A surface that mixes exposed hydrophobic groups with acidic and basic side chains poses a chemical problem: a binder has to cover the greasy parts without stranding the charges beside them. The site here, on a four helix bundle protein from a Saprospiraceae bacterium, was of that kind, and the binder was an antibody Fv. Every structure and binding outcome described below was computed, and none was measured.

Target sequence: MIEKMHFGYERLFVWKEAKSLTVAIYELTRSFPEDEKFGLSSQLRRSIASVTYNLAEGSTRVTKREQARFVEIAFGSLIESASQLDVAKDLFYLDIESHKSLKMKYVKLSHQIIRYRKGILQREDIT

Starting Fv: VH: EVQLVESGGGLVQPGKSLKLSCEASGFTLKYYPMHWVRQAPGRGLESVAYINMDGDDIKYADAVKGRFTVSRDNAKNLLFLQMNILKSEDTAMYYCARIDVRRHYWGQGTMVTVSS VL: DIQMTQSPSSLPASLGDRVTINCQASQDFGQRVNWYQQKPGKAPKLLIYYANHLADGVPSRFSGSGSGRDSSFTISSLESEDIGSYYCQQEYDGKLTFGPGTKLEIK

In silico complex, binder last:
């Protein structure tokens, strides 16, 4: 019974990918210096989580325009988060190989979000 | 606390196979690249294998290419090293390691002895 | 594979001495070189990461420097607990490369 109770976003591929990346960033930032707890660690966690949360909220909206608007906010948060990840690498908080692996996931998700938004806007409302 | 525990070492004849395991606890293995490093008795450290977090980028030392295979089971928090066609020069203490920038975590090692 | 060398290979020193160990790589590592201490029968312990950053819990008498292909490691005032082997280590394209080691002995 509990397995059958779910929200629409739970089936959304871009949301699943964003959530997975959010968890990865939470794990990564546990190894950042303690003095970044309220700095880059907090900022990076917030930006990547915003991708996940905005995709979920957008999935509840009635109009395709509103759905697309939340997807645009999610995309912007993803770009902000990618920039923060680059800074973490340059500050030596993140090794180059882990940065490469994570950055590729960011790029892949960005393309998935773009396609998702395009799909929303191409849907026809027929009277 | 992060812990790594190697197992599967032992005495084995040349040409035989052995599989090492590394059990990770205190962290979720799937988010981290992992390494196997060995040290022959009285000798220095030598990297053996590297595997990235997704298992799709793998590197080996030249001395073990074609004979050793690194793999991971992220669901079980396990890292493996399959060692085939063992040679006497493979005799060493084998460590699994997680190499973050600021903190490095090593197991206590498992000894592999290849002798006739 | 990338080659790394260390000098000296063995270093007898007296308590209180300033000790320096040098490391050279065949490939430019930028700042991505680490220094380890290893006690007999123990796993290596990280002392210095990325050329000149002190690892957590490592005494301030330890320091490192370098970039490109050259790095040095210094103990400002040798203590008896510093006996052991010391290794530099570089990472390139996921592969770790270690120097051959320097055995530090108190004379």
């Amino acid at each position: 019974m509990i397995e059958k109770m779910h929200f629409g976003y739970e089936r959304l591929f871009v949301w699943k990918e964003a959530k997975s990346l959010t968890v990865a960033i939470y794990e990564l930032t546990r190894s950042f210096p303690e003095d970044e707890k309220f700095g880059l660690s907090s900022q990076l966690r917030r930006s990547i989580a915003s991708v996940t949360y905005n995709l979920a909220e957008g999935s509840t909206r009635v109009t395709k325009r509103e759905q697309a608007r939340f997807v645009e906010i999610a995309f912007g948060s993803l770009i902000e988060s990618a920039s923060q990840l680059d800074v973490a690498k340059d500050l030596f908080y993140l090794d180059i190989e882990s940065h490469k692996s994570l950055k590729m996931k960011y790029v892949k998700l960005s393309h998935q979000i773009i396609r998702y938004r395009k799909g929303i806007l191409q849907r026809e409302d027929i009277t | 606390e992060v812990q790594l525990v190697e197992s599967g070492g032992g005495l084995v004849q040349p040409g035989k196979s052995l599989k090492l395991s590394c059990e990770a606890s205190g962290f979720t293995l799937k988010y981290y690249p992992m390494h196997w490093v060995r040290q022959a008795p009285g000798r220095g450290l030598e990297s053996v294998a590297y595997i990235n977090m997704d298992g799709d980028d793998i590197k080996y030392a030249d001395a073990v290419k074609g004979r050793f295979t690194v793999s991971r089971d992220n669901a079980k928090n396990l890292l493996f090293l399959q060692m085939n066609i063992l040679k006497s020069e493979d005799t060493a203490m084998y460590y699994c390691a997680r190499i973050d920038v600021r903190r490095h975590y090593w197991g206590q090692g498992t000894m592999v002895t290849v002798s006739s | 594979d990338i080659q790394m060398t260390q000098s000296p290979s063995s270093l007898p020193a007296s308590l209180g001495d300033r000790v320096t160990i040098n490391c050279q790589a065949s490939q430019d590592f930028g700042q991505r070189v680490n220094w380890y201490q290893q006690k007999p029968g123990k796993a290596p312990k990280l002392l210095i990461y990325y050329a000149n950053h002190l690892a957590d819990g490592v005494p301030s008498r330890f320091s490192g420097s370098g970039s490109g292909r050259d790095s040095s490691f210094t103990i400002s005032s040798l203590e008896s607990e510093d006996i052991g082997s010391y290794y530099c280590q570089q990472e390139y394209d996921g592969k770790l490369t270690f120097g051959p080691g320097t055995k530090l002995e108190i004379k």

Numbering runs sequentially along each chain. Binder residues are marked heavy or light. Each candidate was made from the incumbent, the best design up to that point.

## Candidate 1

There was reason to expect that heavy Thr28 to Ile, with light Glu91 to Lys, made binding stronger, and this became the incumbent. Light Glu91 had sat near the similarly charged target Asp95, whereas lysine formed a salt bridge with it. Heavy Ile28 packed against target Glu27, which threonine had only grazed. Target Glu97 also gained a salt bridge from light Arg32 and shed two close approaches by binder aspartates. Better charge matching plausibly helped, although neither mutation was tested alone.

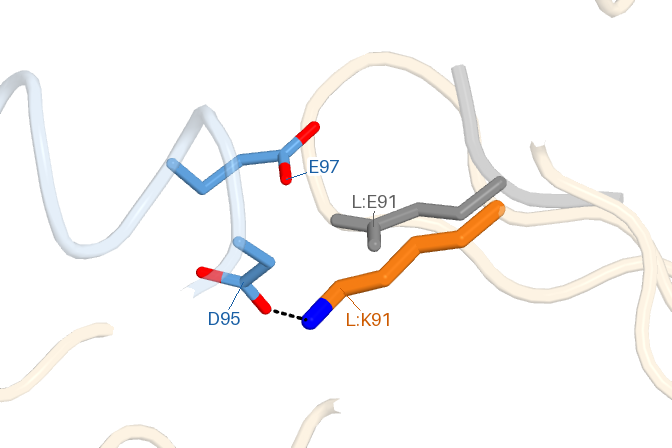
Light Glu91 to Lys near target Asp95 and Glu97, with the old side chain gray, the new one orange and target residues blue. Each close-up shows one of several predicted models, with close polar atoms joined by dashes; the text follows the consensus of the predictions, so the two can differ.

## Candidate 2

Modeling suggested that heavy Tyr31 to Gly, light Lys91 to His and light Asp93 to Arg greatly loosened binding, so the incumbent stayed. The Fv could not be placed reliably, leaving only the old contacts to reason from. Glycine removed a ring that had covered target Val23, Ala24 and Glu27, and a mostly neutral histidine would be a poor partner for target Asp95.

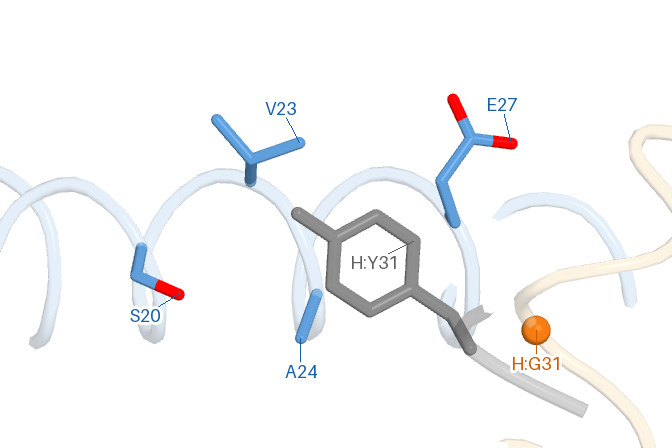
Heavy Tyr31 to Gly, with target Ser20, Val23, Ala24 and Glu27.

## Candidate 3

Against the incumbent, heavy Pro33 to Ser with light Tyr92 to Glu likely tied on predicted binding, and neither was kept. Serine lost the proline's faint contact with target Ser98, while light position 92 only brushed target Glu97 with either side chain. Little contact seemed to be at stake.

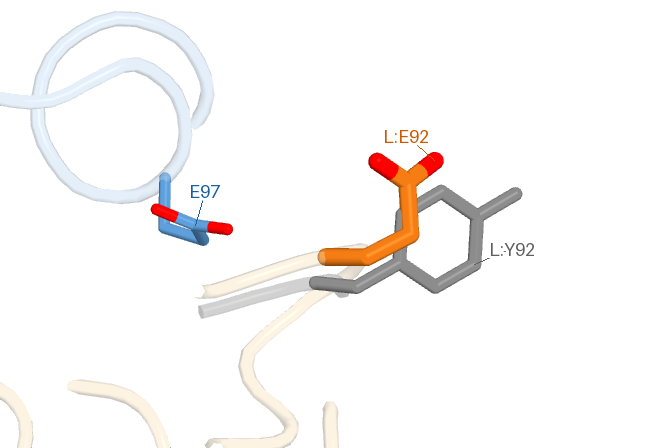
Light Tyr92 to Glu beside target Glu97.

## Candidate 4

Heavy Asp54 to Asn with heavy Ile99 to Ala was expected to weaken binding and was dropped. The neutral amide gave up the salt bridge to target Lys105 and merely grazed that residue and Ser101. Heavy position 99 remained marginal to target Asp95, so the lost charge pair was the more evident explanation, though not an isolated one.

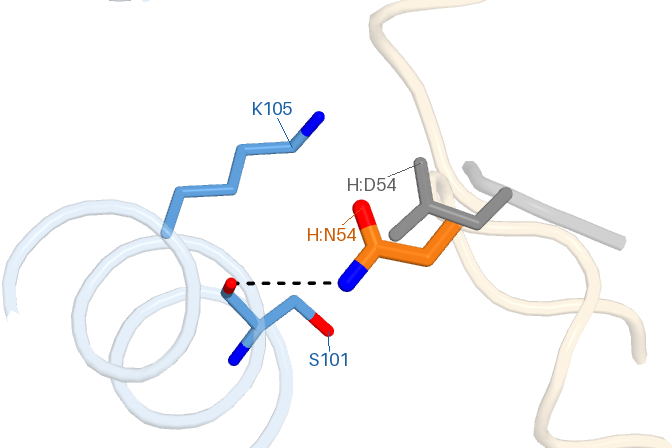
Heavy Asp54 to Asn, with target Ser101 and Lys105.

## Candidate 5

The modeled complex suggested that heavy Phe27 to Asn, Asp54 to Ser and Arg102 to Thr loosened binding sharply, and the incumbent stood. Heavy Ser54 lost hold of target Lys105, and heavy Asn27 lost light contacts with target Glu27 and Arg30. Heavy Thr102 still met target Ser31 and Pro33. Elsewhere, heavy Ile28 no longer packed against target Glu27, and light Arg32 lost its bridge to target Glu97, so the damage was probably distributed.

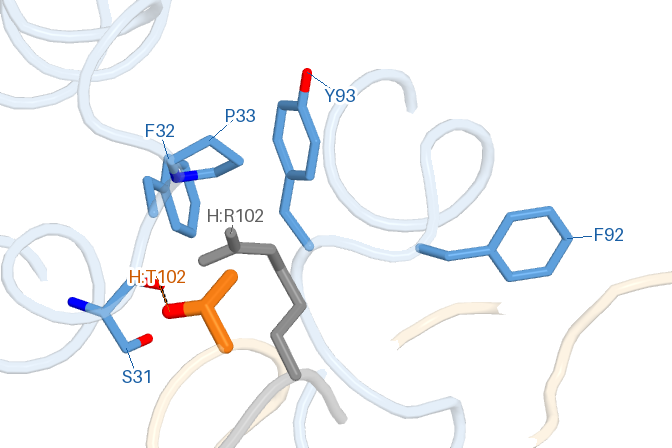
Heavy Arg102 to Thr among target Ser31, Phe32, Pro33, Phe92 and Tyr93.

## Candidate 6

Heavy Ile28 to Thr with heavy Ile99 to Leu likely tied with the incumbent on computed binding and was not adopted. The two positions lost their respective contacts with target Glu27 and Asp95, and packing by heavy Tyr32 and Met53 thinned. That the return to threonine was tolerated hinted that light Lys91 had mattered more in the first candidate.

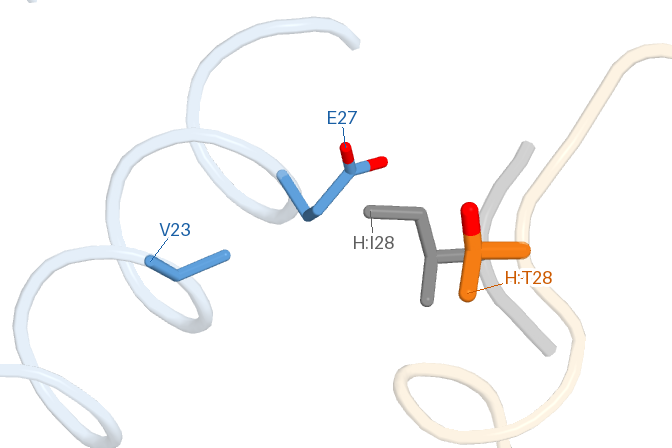
Heavy Ile28 to Thr near target Val23 and Glu27.

## Candidate 7

There was reason to expect that heavy Asp54 to Phe with light Tyr50 to Arg made binding neither stronger nor weaker, and the incumbent remained. Phenylalanine traded the salt bridge for packing against target Ser101, Leu102 and Lys105. Light Arg50 still lay against target Phe92, although light His53 no longer did. Hydrophobic contact may have compensated for the missing charge in a way that asparagine and serine could not.

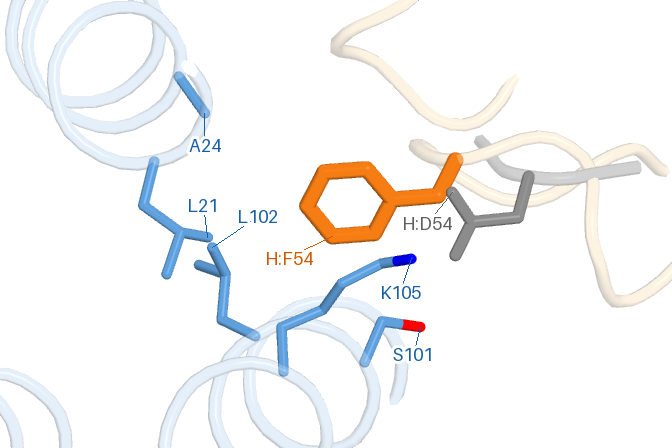
Heavy Asp54 to Phe, with target Leu21, Ala24, Ser101, Leu102 and Lys105.

## Candidate 8

Modeling indicated that heavy Tyr31 to Arg with light Gly94 to Ile loosened binding severely, and both were discarded. No trustworthy arrangement of the complex emerged. Arginine was presumably a poor substitute for a flat ring over target Val23 and Ala24. A branched residue in place of light Gly94 may also have disturbed the backbone that had hydrogen bonded to target Glu97.

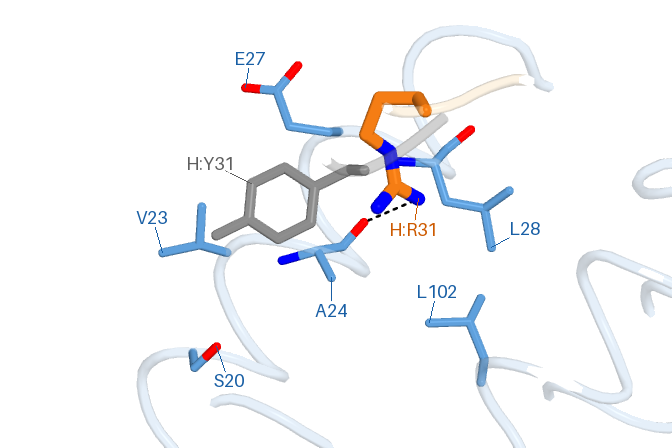
Heavy Tyr31 to Arg, with target residues including Val23, Ala24 and Glu27.

## Candidate 9

Against the incumbent, heavy Arg102 to His with light Tyr50 to Trp likely lost heavily on predicted binding and was set aside. Histidine kept the hydrogen bond to the target Ser31 backbone but packed against Ser31 instead of Pro33. Tryptophan stayed on target Phe92, while light His53 came off it. The heavy Ile28 packing and light Arg32 salt bridge also disappeared. The new rings may have shifted the fit, but their own contacts did not explain so large a loss.

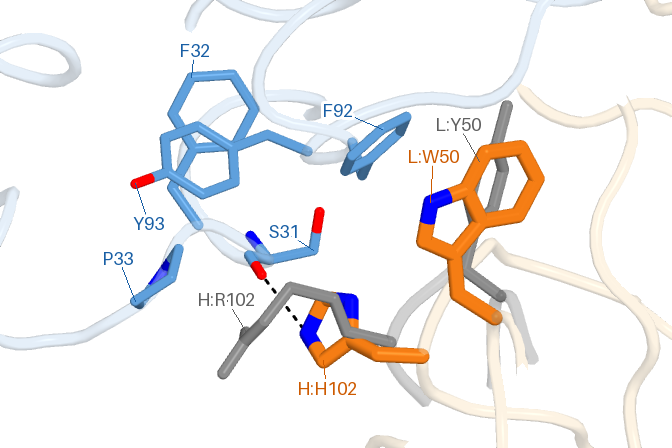
Heavy Arg102 to His and light Tyr50 to Trp, with target Ser31, Phe32, Pro33, Phe92 and Tyr93.

## Candidate 10

Heavy Val101 to Ala with heavy Arg103 to Ile was expected to strengthen binding, and both entered the incumbent. Alanine kept contact with target Leu94 and Asp95 and exchanged Phe92 for Tyr93. Isoleucine rested against target Ser31, where arginine had made no lasting contact, and heavy Arg102 reached target Tyr93. The CDR-H3 loop apparently seated better, even though heavy Asp100 now lay near the negative charge of target Asp95.

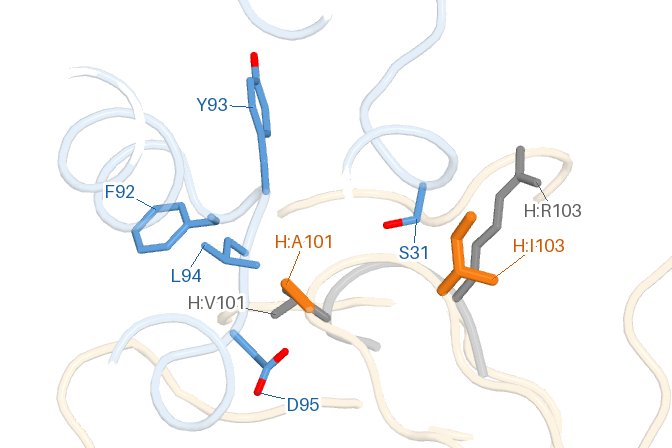
Heavy Val101 to Ala and Arg103 to Ile, with target Ser31 and Phe92 through Asp95.

## Candidate 11

The modeled complex suggested that heavy Tyr50 to Ser with heavy Asn52 to Phe loosened binding, so neither was retained. Serine lost the tyrosine's slight contact with target Glu97. Phenylalanine packed against that glutamate, whereas asparagine had brushed target Ser101. A nonpolar ring may have screened the carboxylate from water without offering it a hydrogen bond.

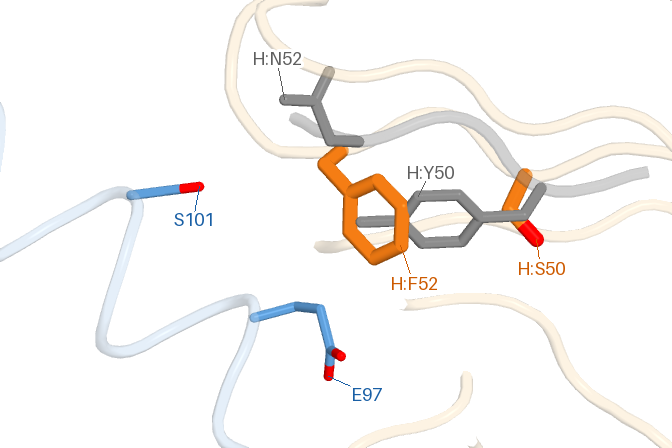
Heavy Asn52 to Phe and Tyr50 to Ser near target Glu97 and Ser101.

## Candidate 12

Heavy Ile28 to Thr, Asp57 to Asn and Asp100 to Asn together likely tied on modeled binding, leaving the incumbent in place. Heavy Asn100 replaced a like-charge approach with hydrogen bonds to target Ser98 and the Asp95 backbone. However, heavy Thr28 only skimmed target Glu27, and heavy Tyr32 lost contacts with target Glu27 and Leu28. Heavy position 57 stayed off the target. The gains and losses perhaps canceled.

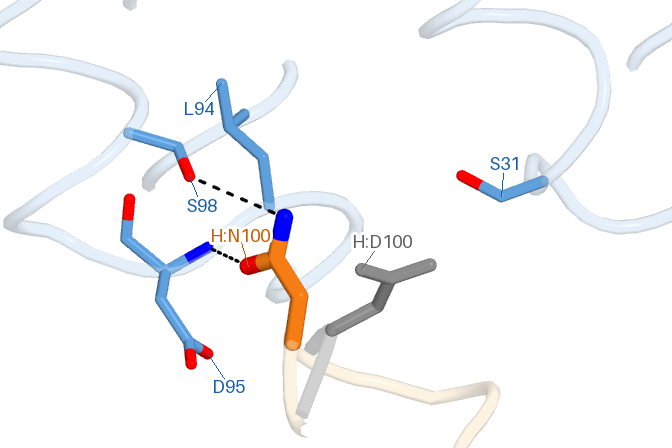
Heavy Asp100 to Asn, with target Ser31, Leu94, Asp95 and Ser98.

## Candidate 13

There was reason to expect that heavy Tyr32 to Arg, Pro33 to Asn and Gly55 to Ser made binding stronger, and all three were carried forward. Heavy Arg32 kept the hydrogen bond to the target Glu27 backbone and formed a salt bridge with its side chain, while giving up packing on Leu28. Heavy Asn33 hydrogen bonded to target Ser98, which proline had hardly reached. Heavy Ser55 made no lasting contact. The new polar pairings were the likeliest cause, but their shares could not be separated.

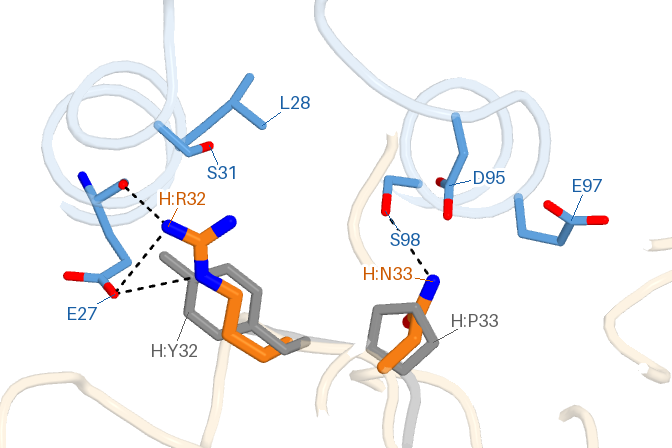
Heavy Tyr32 to Arg and Pro33 to Asn, with target residues including Glu27, Leu28 and Ser98.

## Candidate 14

The modeled complex suggested that light Gln31 to Gly with light Tyr50 to Phe left binding about unchanged, and they were not kept. Glycine lost only a glancing contact with target Phe92, and phenylalanine packed there as tyrosine had, implying that the hydroxyl added little. Target Glu97 switched its salt bridge from light Arg32 to light Lys91.

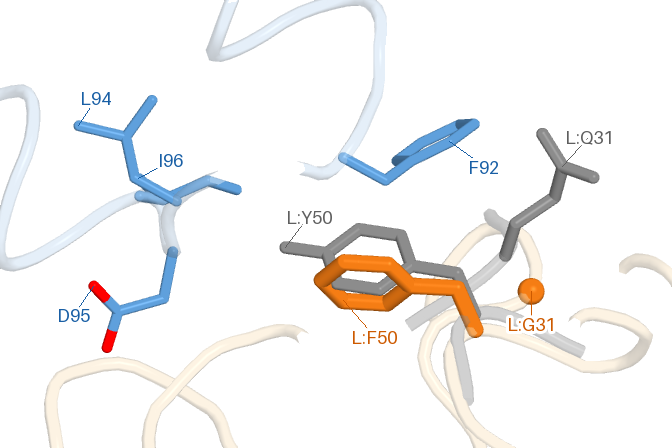
Light Tyr50 to Phe and Gln31 to Gly, with target Phe92, Leu94, Asp95 and Ile96.

## The resulting design

Candidate 13 was the best overall, with a confidently modeled interface and far better predicted binding than the start. It carried heavy Ile28, Arg32, Asn33, Ser55, Ala101 and Ile103, plus light Lys91.

Final Fv: VH: EVQLVESGGGLVQPGKSLKLSCEASGFILKYRNMHWVRQAPGRGLESVAYINMDSDDIKYADAVKGRFTVSRDNAKNLLFLQMNILKSEDTAMYYCARIDARIHYWGQGTMVTVSS VL: DIQMTQSPSSLPASLGDRVTINCQASQDFGQRVNWYQQKPGKAPKLLIYYANHLADGVPSRFSGSGSGRDSSFTISSLESEDIGSYYCQQKYDGKLTFGPGTKLEIK

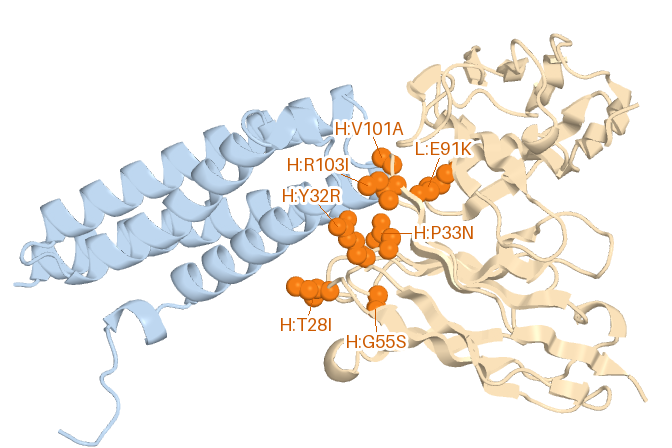
The whole final complex, with the target pale blue, the binder pale orange and side chains that differ from the start as orange spheres.

## What the predictions favored

The predictions favored opposite charges facing the target's charged residues: heavy Arg32 at Glu27, light Lys91 at Asp95, light Arg32 at Glu97 and heavy Asp54 at Lys105. Phenylalanine appeared to be a workable alternative at heavy 54. A small hydrogen-bonding residue at heavy 33 suited target Ser98.

For packing, they favored tyrosine at heavy 31 over target Val23 and Ala24, and a small residue at heavy 101 followed by arginine and a hydrophobic residue. Heavy Met53, never varied, covered target Ser98, Ser101 and Leu102, while light Tyr50 and His53 covered target Phe92. Heavy 28 tolerated threonine or isoleucine, and light 50 tolerated phenylalanine or arginine.

The predictions argued against an acid at light 91, small neutral residues at heavy 54, a nonpolar ring at heavy 52, and replacing heavy Tyr31, heavy Arg102 or light Gly94. Because every candidate combined mutations, each of these preferences remained an inference.